# Fitting a nanobody to a DUF309 domain-containing protein

A surface that mixes small nonpolar side chains with charged ones poses a chemical problem: a binder must cover the former without leaving the latter stripped of water and unpaired. The site considered here, on a DUF309 domain-containing protein from the Cyanobacteriota/Melainabacteria group, was of this kind, with prolines and alanines lying among acids and arginines. All structures and binding effects described here were computed, and none was measured.

Target sequence: MTATLPSNLQDDFLKGIHEFNAREFFECHETLEHVWQEYRQDDRELIQGIIQISVGYYHLLRKNSVGALKLLKRGLWRVEKFAPIYFDLDLSPFIANVSEDVRTTELIEHPPASELRIPRIGFISPSPHC

Starting nanobody: QVQLVESGGGLVQPGGSLRLSCAASGFTGPPDWAYWVRQAPGKGPEWLSHMIPSIGLIKYTDSVKGRFTISRDNAKNTLYLQMNSLKPDDTAVYYCVAGQVSLGYVSYWGQGTQVTVSS

This is the structural model for those sequences.
């Protein structure tokens, strides 16, 4: 059971998640920042965390690993507060895979994209048993 | 092939206990995240308990906190849900859900095991 965004922000939120999953990280950041600015409840911290992770991957793929690592870690710290499910997102695979990319980046300065998980953010779907 | 198989369900009286097991196969090691989910007739799924061992995360929904305990046995590649002080409202099909970083970003579901709490 999770909170739901107001209907006027749901389309933009969905767009931001799809941009993340298409690895359009700069666009994801712009889209979700708009949602975050308009949505003033305390649980907007989750949106901020996703934005930070998106910007982190943007920098990581551009070989700015120091800035990327800082943003990925900060974003994870925010997102994990909302695990396992919030805003209909299944956050646990996301958290675990981003955490692995943080560890990879700590061990391999400037890891190539092939060494990174760069997970998609999944929405919780109905049980395959419904 | 990844496969999760729940067992340990059954009929139990109110106040009783059950221990559900979830045997995982096709994983290359212990799950990196795991949940227990239940679905009562005519209701949507309810996420009960969750773990991400690498960050020390274990959480419970309020309705089961203090009564249910999620755990794992890495040697047997098995997840558990210890359920104490069972109530009629706990009657549902219980599913384990889990995944591994090495297998990607998707969660796999078991087939479910029925728990019935009735006098």
């Amino acid at each position: 059971m999770t909170a739901t965004l107001p209907s006027n922000l749901q389309d933009d939120f969905l767009k931001g998640i799809h941009e993340f999953n298409a690895r359009e990280f700069f666009e994801c950041h712009e889209t979700l920042e708009h949602v975050w600015q308009e949505y003033r409840q305390d649980d907007r911290e989750l949106i901020q965390g996703i934005i930070q992770i998106s910007v982190g991957y943007y920098h990581l793929l551009r070989k700015n690993s120091v800035g990327a690592l800082k943003l990925l870690k900060r974003g994870l710290w925010r997102v994990e507060k909302f695990a396992p499910i919030y805003f209909d997102l299944d956050l646990s695979p996301f958290i675990a895979n981003v955490s692995e990319d943080v560890r990879t980046t700590e061990l391999i300065e400037h890891p190539p994209a092939s060494e990174l998980r760069i997970p998609r953010i999944g929405f919780i779907s109905p049980s395959p048993h419904c | 092939q990844v496969q999760l198989v729940e067992s340990g369900g059954g009929l139990v009286q109110p106040g009783g206990s059950l221990r559900l097991s979830c045997a995982a196969s096709g994983f290359t090691g212990p799950p990196d995240w795991a949940y227990w989910v239940r679905q009562a007739p005519g209701k949507g799924p309810e996420w009960l308990s969750h773990m991400i061992p690498s960050i020390g995360l274990i959480k419970y929904t309020d309705s089961v906190k203090g009564r249910f305990t999620i755990s794992r046995d890495n040697a047997k590649n098995t997840l558990y849900l210890q359920m104490n002080s069972l109530k009629p409202d706990d009657t549902a099909v219980y599913y384990c859900v889990a995944g591994q970083v090495s297998l990607g970003y998707v969660s796999y579901w078991g087939q479910g095991t029925q728990v019935t709490v009735s006098s």

Residues are numbered sequentially along each chain, without an antibody numbering scheme. Each round mutated the best design so far, called the reference, and was judged against it.

## Round 1: V to T at position 101

Set against the reference, this mutation gave better predicted binding. In the binder's CDR3, V101 had packed against target A96, N97 and E100, with a backbone hydrogen bond to R117. Threonine kept the branched shape and most of those contacts while hydrogen bonding to E100. Offering that carboxylate a hydroxyl in place of a methyl probably helped. T101 was carried forward.

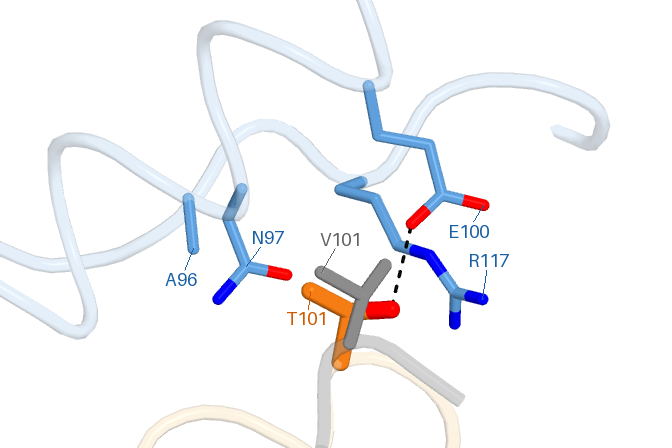
V to T at position 101 near target A96, N97, E100 and R117, with the old side chain gray, the new one orange and target residues blue. Dashes in these pictures mark polar contacts in a single prediction; the text goes by what most predictions agree on, which may be fewer bonds.

## Round 2: K to V at position 59

Versus the reference, the valine variant was predicted to bind worse. K59, in CDR2, had hydrogen bonded to the target backbone at E80 and K81. Valine is short and has no side-chain donor, a plausible cause, although the variant could not be placed reliably. K59 stayed.

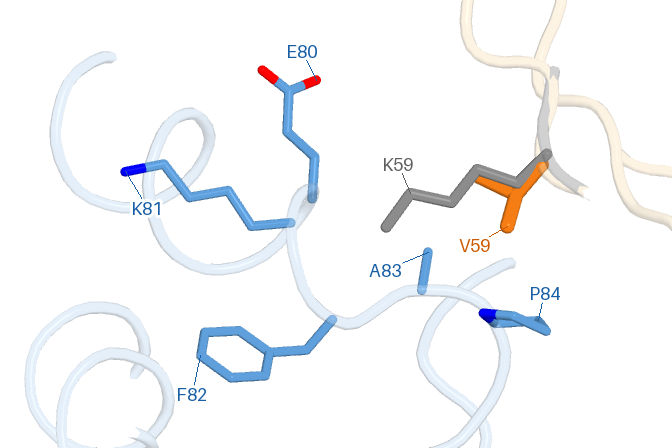
K to V at position 59, beside target residues E80 through P84.

## Round 3: H to E at position 50 and T to D at position 101

Carrying both mutations, the binder was predicted to bind far worse. Its H50 had rested on target A83 and P84, and its T101 had bonded to E100. No dependable binding geometry emerged. Acids near a nonpolar patch and another carboxylate could both be costly, but their effects were not separated. Neither was kept.

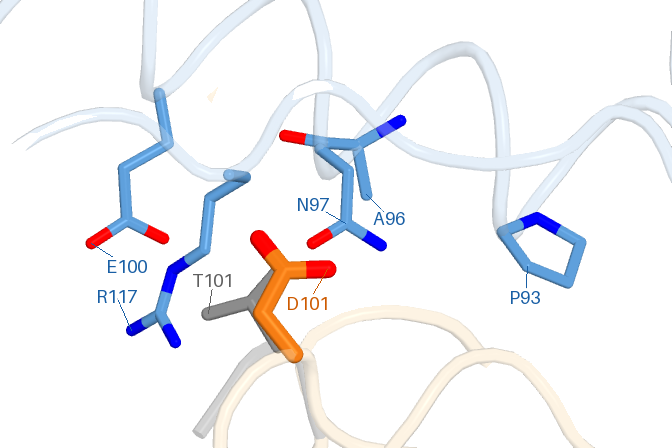
T to D at position 101, overlaid on the earlier pose, with target A96, N97, E100 and R117.

## Round 4: S to R at position 54

For the arginine variant, predicted binding strength was about unchanged. S54, in CDR2, had only grazed target S99. Arginine packed against it but also approached the positive charge of target R103, so repulsion may have offset the added contact. S54 was retained.

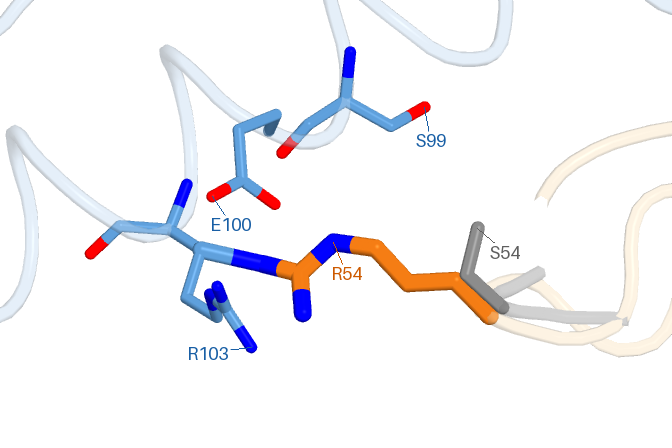
S to R at position 54, with target S99, E100 and R103.

## Round 5: S to Q at position 102

With glutamine here, modelled binding held steady. Both side chains merely brushed target R117, so the longer amide found no new partner. The binder's K59 lost its bond to the target's E80 backbone without evident cost. The reference stood.

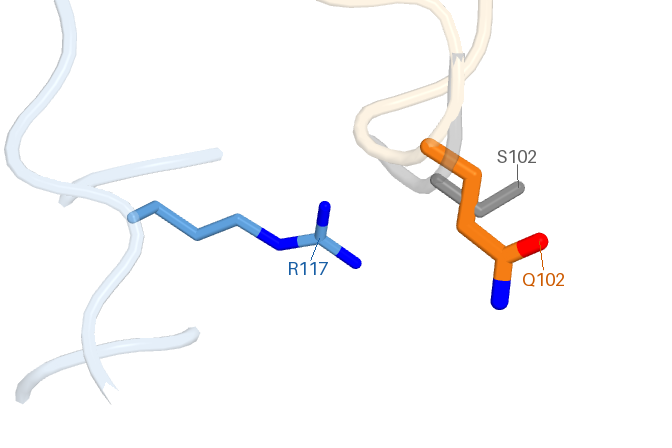
S to Q at position 102, near target R117.

## Round 6: W to M at position 33 and K to T at position 59

Compared with the reference, this pair gave worse predicted binding and an uncertain placement. W33, in CDR1, had covered target S92, P93 and A96, while K59 had reached the target backbone. Flexible methionine lacks the broad ring, and threonine lacks lysine's reach. Either could have been responsible, and both were discarded.

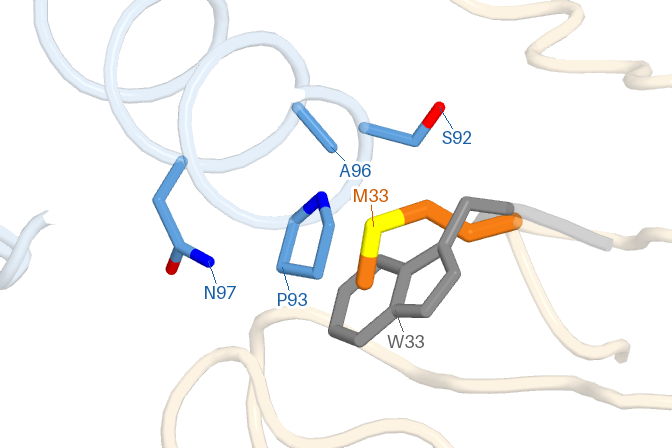
W to M at position 33, overlaid on the earlier pose, with target S92, P93, A96 and N97.

## Round 7: I to T at position 52

Versus the reference, the threonine variant was predicted to bind better. I52, in CDR2, had packed against target S92, I95 and A96, yet threonine made no persistent contact. Nearby, the binder's Y35 gained target I85, its K59 bond moved from the E80 backbone to that of A83, and its H50 and I55 lost some packing. A smaller residue may have let the surfaces settle differently, though the contacts did not clearly explain the gain. T52 was carried forward.

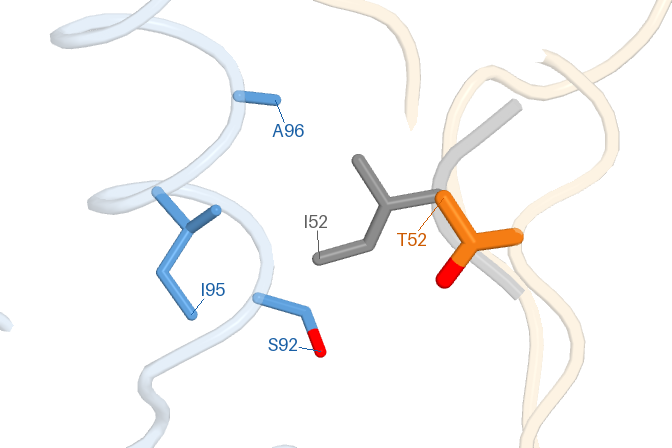
I to T at position 52, with target S92, I95 and A96.

## Round 8: Y to I at position 35

Carrying isoleucine, the binder was expected to bind like the reference. Y35, in CDR1, had packed on target P84 and I85 and hydrogen bonded to D90. Isoleucine kept only P84. The binder's H50 lost a bond to target S92 but gained contact with A83, and its T52 reached A96, perhaps compensating. Y35 remained.

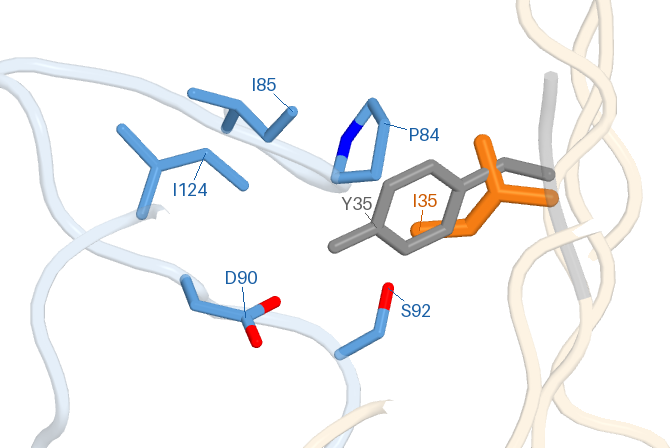
Y to I at position 35, with target P84, I85, D90 and S92.

## Round 9: W to V at position 33 and S to N at position 107

For this double variant, predicted binding strength fell sharply, and its position on the target was unresolved. Valine removed the binder's ring over target S92, P93 and A96, while asparagine replaced the CDR3 hydroxyl bonded to target D90. The lost ring was a plausible but unisolated cause. Both mutations were dropped.

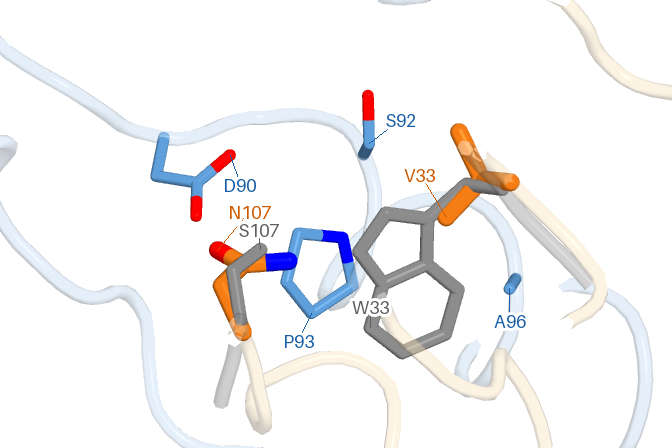
S to N at position 107 and W to V at position 33, overlaid on the earlier pose, with target D90, S92, P93 and A96.

## Round 10: V to T at position 106

After this mutation, computed binding held level. Valine and threonine alike made only glancing contact with target P93. Unlike the same substitution at binder position 101, this one gave the hydroxyl no target partner. V106 stayed.

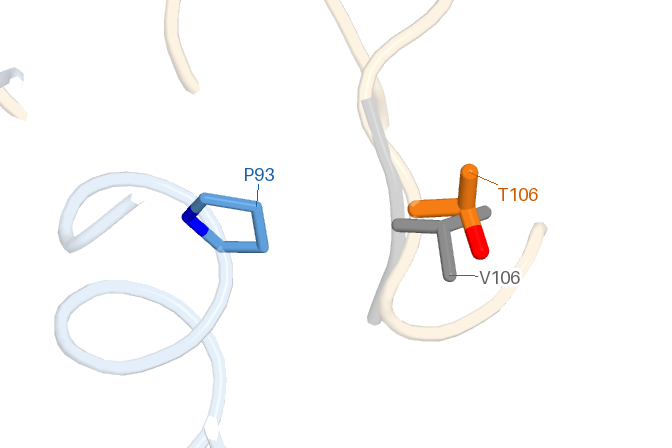
V to T at position 106, beside target P93.

## Round 11: H to P at position 50

Set against the reference, proline gave far worse predicted binding. H50 had packed on target P84 and hydrogen bonded to S92. Proline preserved only the packing, and the binder's K59 lost its bond to the target's A83 backbone. Lacking a backbone NH, proline may also have distorted the strand entering CDR2. H50 was retained.

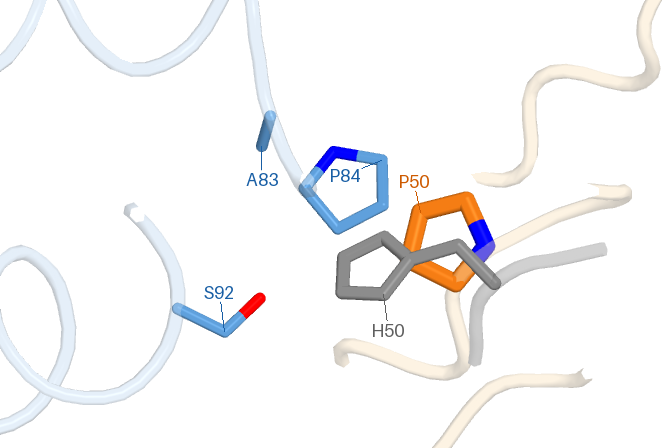
H to P at position 50, with target A83, P84 and S92.

## Round 12: Y to V at position 35

Versus the reference, this variant was predicted to bind worse. Like isoleucine, valine kept target P84 but gave up I85 and D90, and the binder's H50 lost its bond to target S92. This time no compensating contacts appeared, and the binder's G104 backbone released target N97, which might explain the difference. The mutation was discarded.

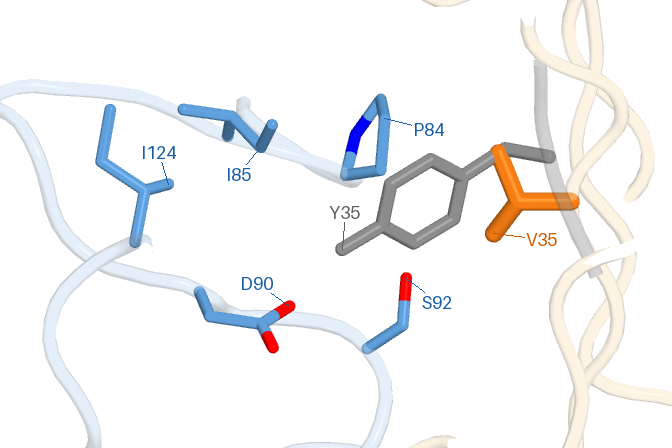
Y to V at position 35, with target P84, I85, D90 and S92.

## Round 13: Y to L at position 35 and T to G at position 101

Carrying this pair, the binder was expected to bind worse. Leucine held only target P84, while glycine surrendered threonine's packing on target A96, N97 and E100 and its bonds to E100 and R117. The binder's S107 also let go of target D90. A new salt bridge from binder D32 to target R117 apparently could not compensate. Neither mutation was kept, and their separate costs remained unknown.

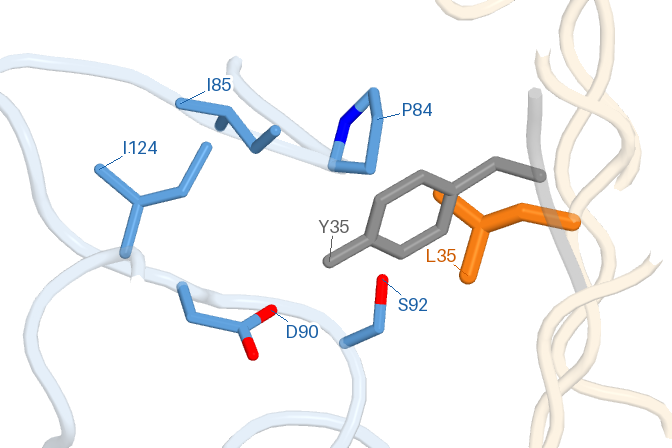
Y to L at position 35, with target P84, I85, D90 and S92.

## Round 14: Y to R at position 35 and S to H at position 107

For this variant, predicted binding strength grew. Arginine traded tyrosine's packing and hydrogen bond for a salt bridge to target D90 and a hydrogen bond to S92. Histidine preserved serine's bond to D90 and added packing on D90 and P93. Surrounding that acid with complementary groups probably helped, although neither mutation could be credited alone. Both were carried forward.

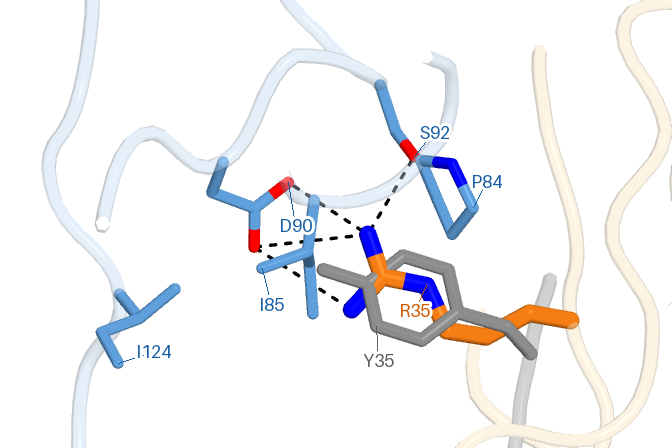
Y to R at position 35, with target P84, I85, D90 and S92.

## Round 15: T to Y at position 52

With tyrosine here, modelled binding deteriorated greatly. T52 had by now come to rest on target A96, and the ring added S92. However, the binder's K59, T101 and H107 lost packing on target A83, A96 and P93, respectively. Together with the earlier result for isoleucine, this suggested that bulk here hindered close seating elsewhere. T52 stayed.

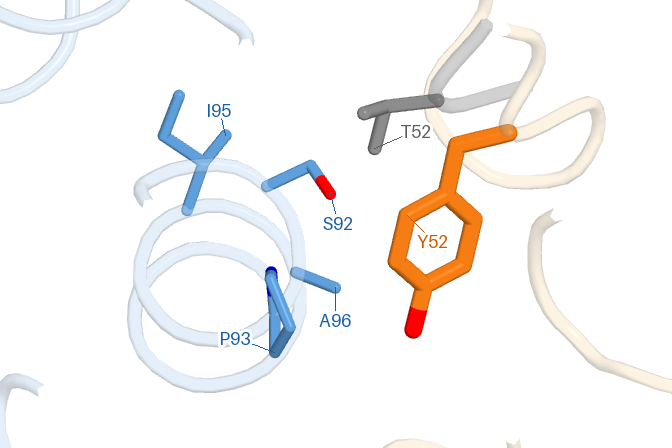
T to Y at position 52, with target S92, P93, I95 and A96.

## Round 16: R to M at position 35 and Y to F at position 105

Compared with the reference, this pair gave equivalent predicted binding. Methionine exchanged arginine's bonds to target D90 and S92 for packing on P84. In CDR3, phenylalanine lost tyrosine's bond to the target's R120 backbone but packed on P93 and P119. Nonpolar contact may have balanced the polar losses, so the salt bridge appeared replaceable in this setting. The reference was unchanged.

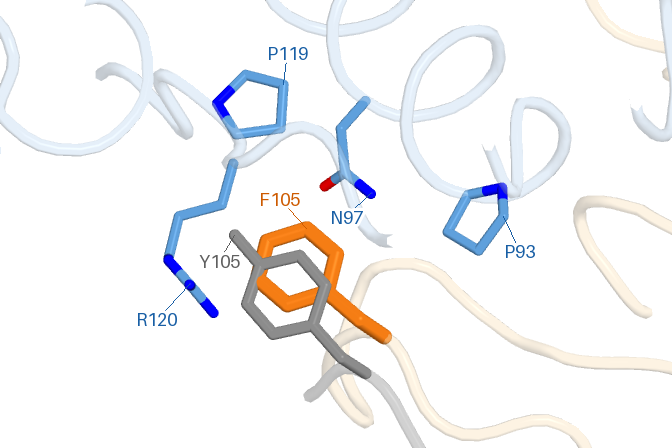
Y to F at position 105, with target P93, N97, P119 and R120.

## Round 17: W to N at position 33 and I to T at position 55

Versus the reference, this variant was predicted to bind far worse and could not be positioned with confidence. The binder's W33 had covered target S92 and P93, whereas its I55 had only skimmed E80, I95 and S99. That contrast pointed toward the tryptophan without isolating it. Both mutations were dropped.

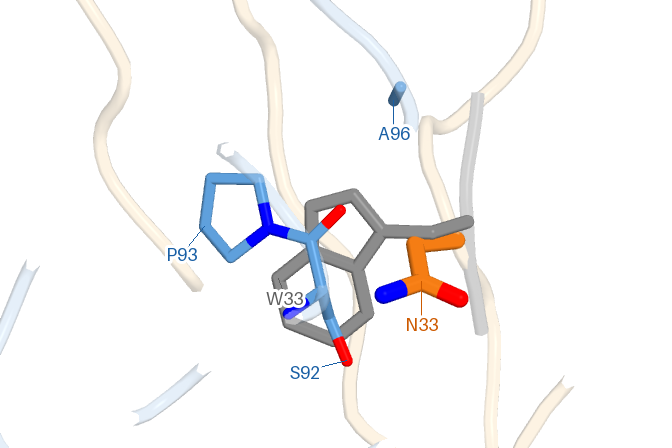
W to N at position 33, overlaid on the earlier pose, with target S92, P93 and A96.

## Round 18: Y to Q at position 105

Carrying glutamine, the binder was predicted to bind better than the reference. Glutamine kept tyrosine's hydrogen bond to the target's R120 backbone and also packed on P93, P119 and R120. Its flexible chain and amide tip seemed to combine what phenylalanine and tyrosine had offered separately. The binder's K59 also regained the target's A83 backbone. Q105 was kept.

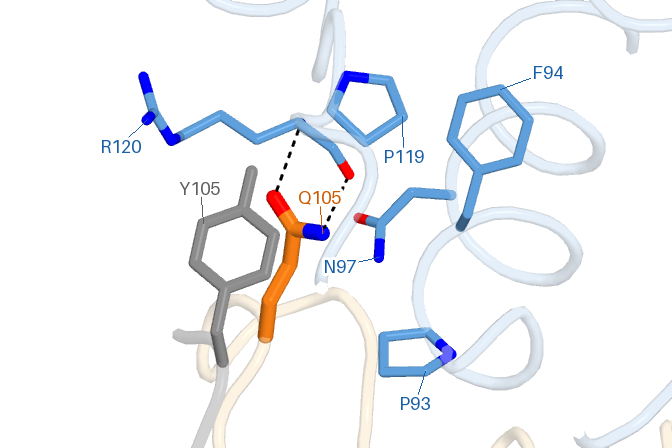
Y to Q at position 105, with target P93, F94, N97, P119 and R120.

## The resulting design

The best design came from round 18 and differed from the start by R35, T52, T101, Q105 and H107. It was predicted to bind far better than the starting nanobody, with a confidently modelled interface.

Final sequence: QVQLVESGGGLVQPGGSLRLSCAASGFTGPPDWARWVRQAPGKGPEWLSHMTPSIGLIKYTDSVKGRFTISRDNAKNTLYLQMNSLKPDDTAVYYCVAGQTSLGQVHYWGQGTQVTVSS

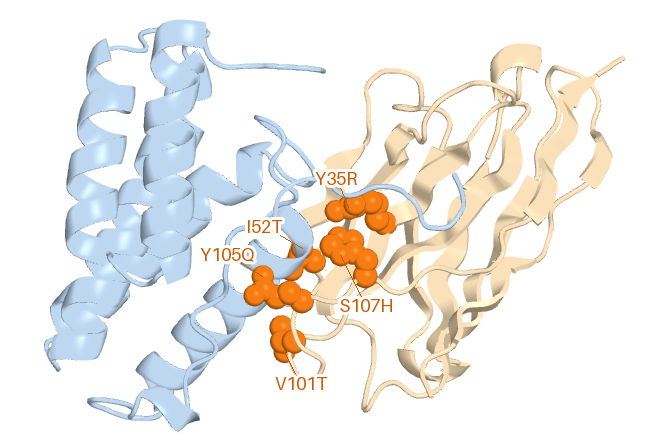
The whole final complex, with the target pale blue, the binder pale orange and side chains that differ from the start as orange spheres.

## What the target wants from a binder

The predictions favored a broad ring at binder position 33 over target S92 and P93, although W33 was never replaced alone. Around target D90 they favored R35 together with H107, while some nonpolar residues at 35 were tolerated. Binder H50 supplied packing and a hydrogen bond at target P84 and S92, and K59 supplied a long donor for the target backbone at K81 and A83.

Small threonine was preferred at binder positions 52 and 101, both near target A96, and glutamine at 105 suited the prolines and backbone around target R120. Binder positions 54, 102 and 106 were indifferent to the substitutions tried.

The predictions disfavored bulk at binder position 52, proline at 50, valine at 35 or 59, and acids placed together at 50 and 101. Overall, they favored side chains that met the target's polar groups while leaving room for their neighbors to pack.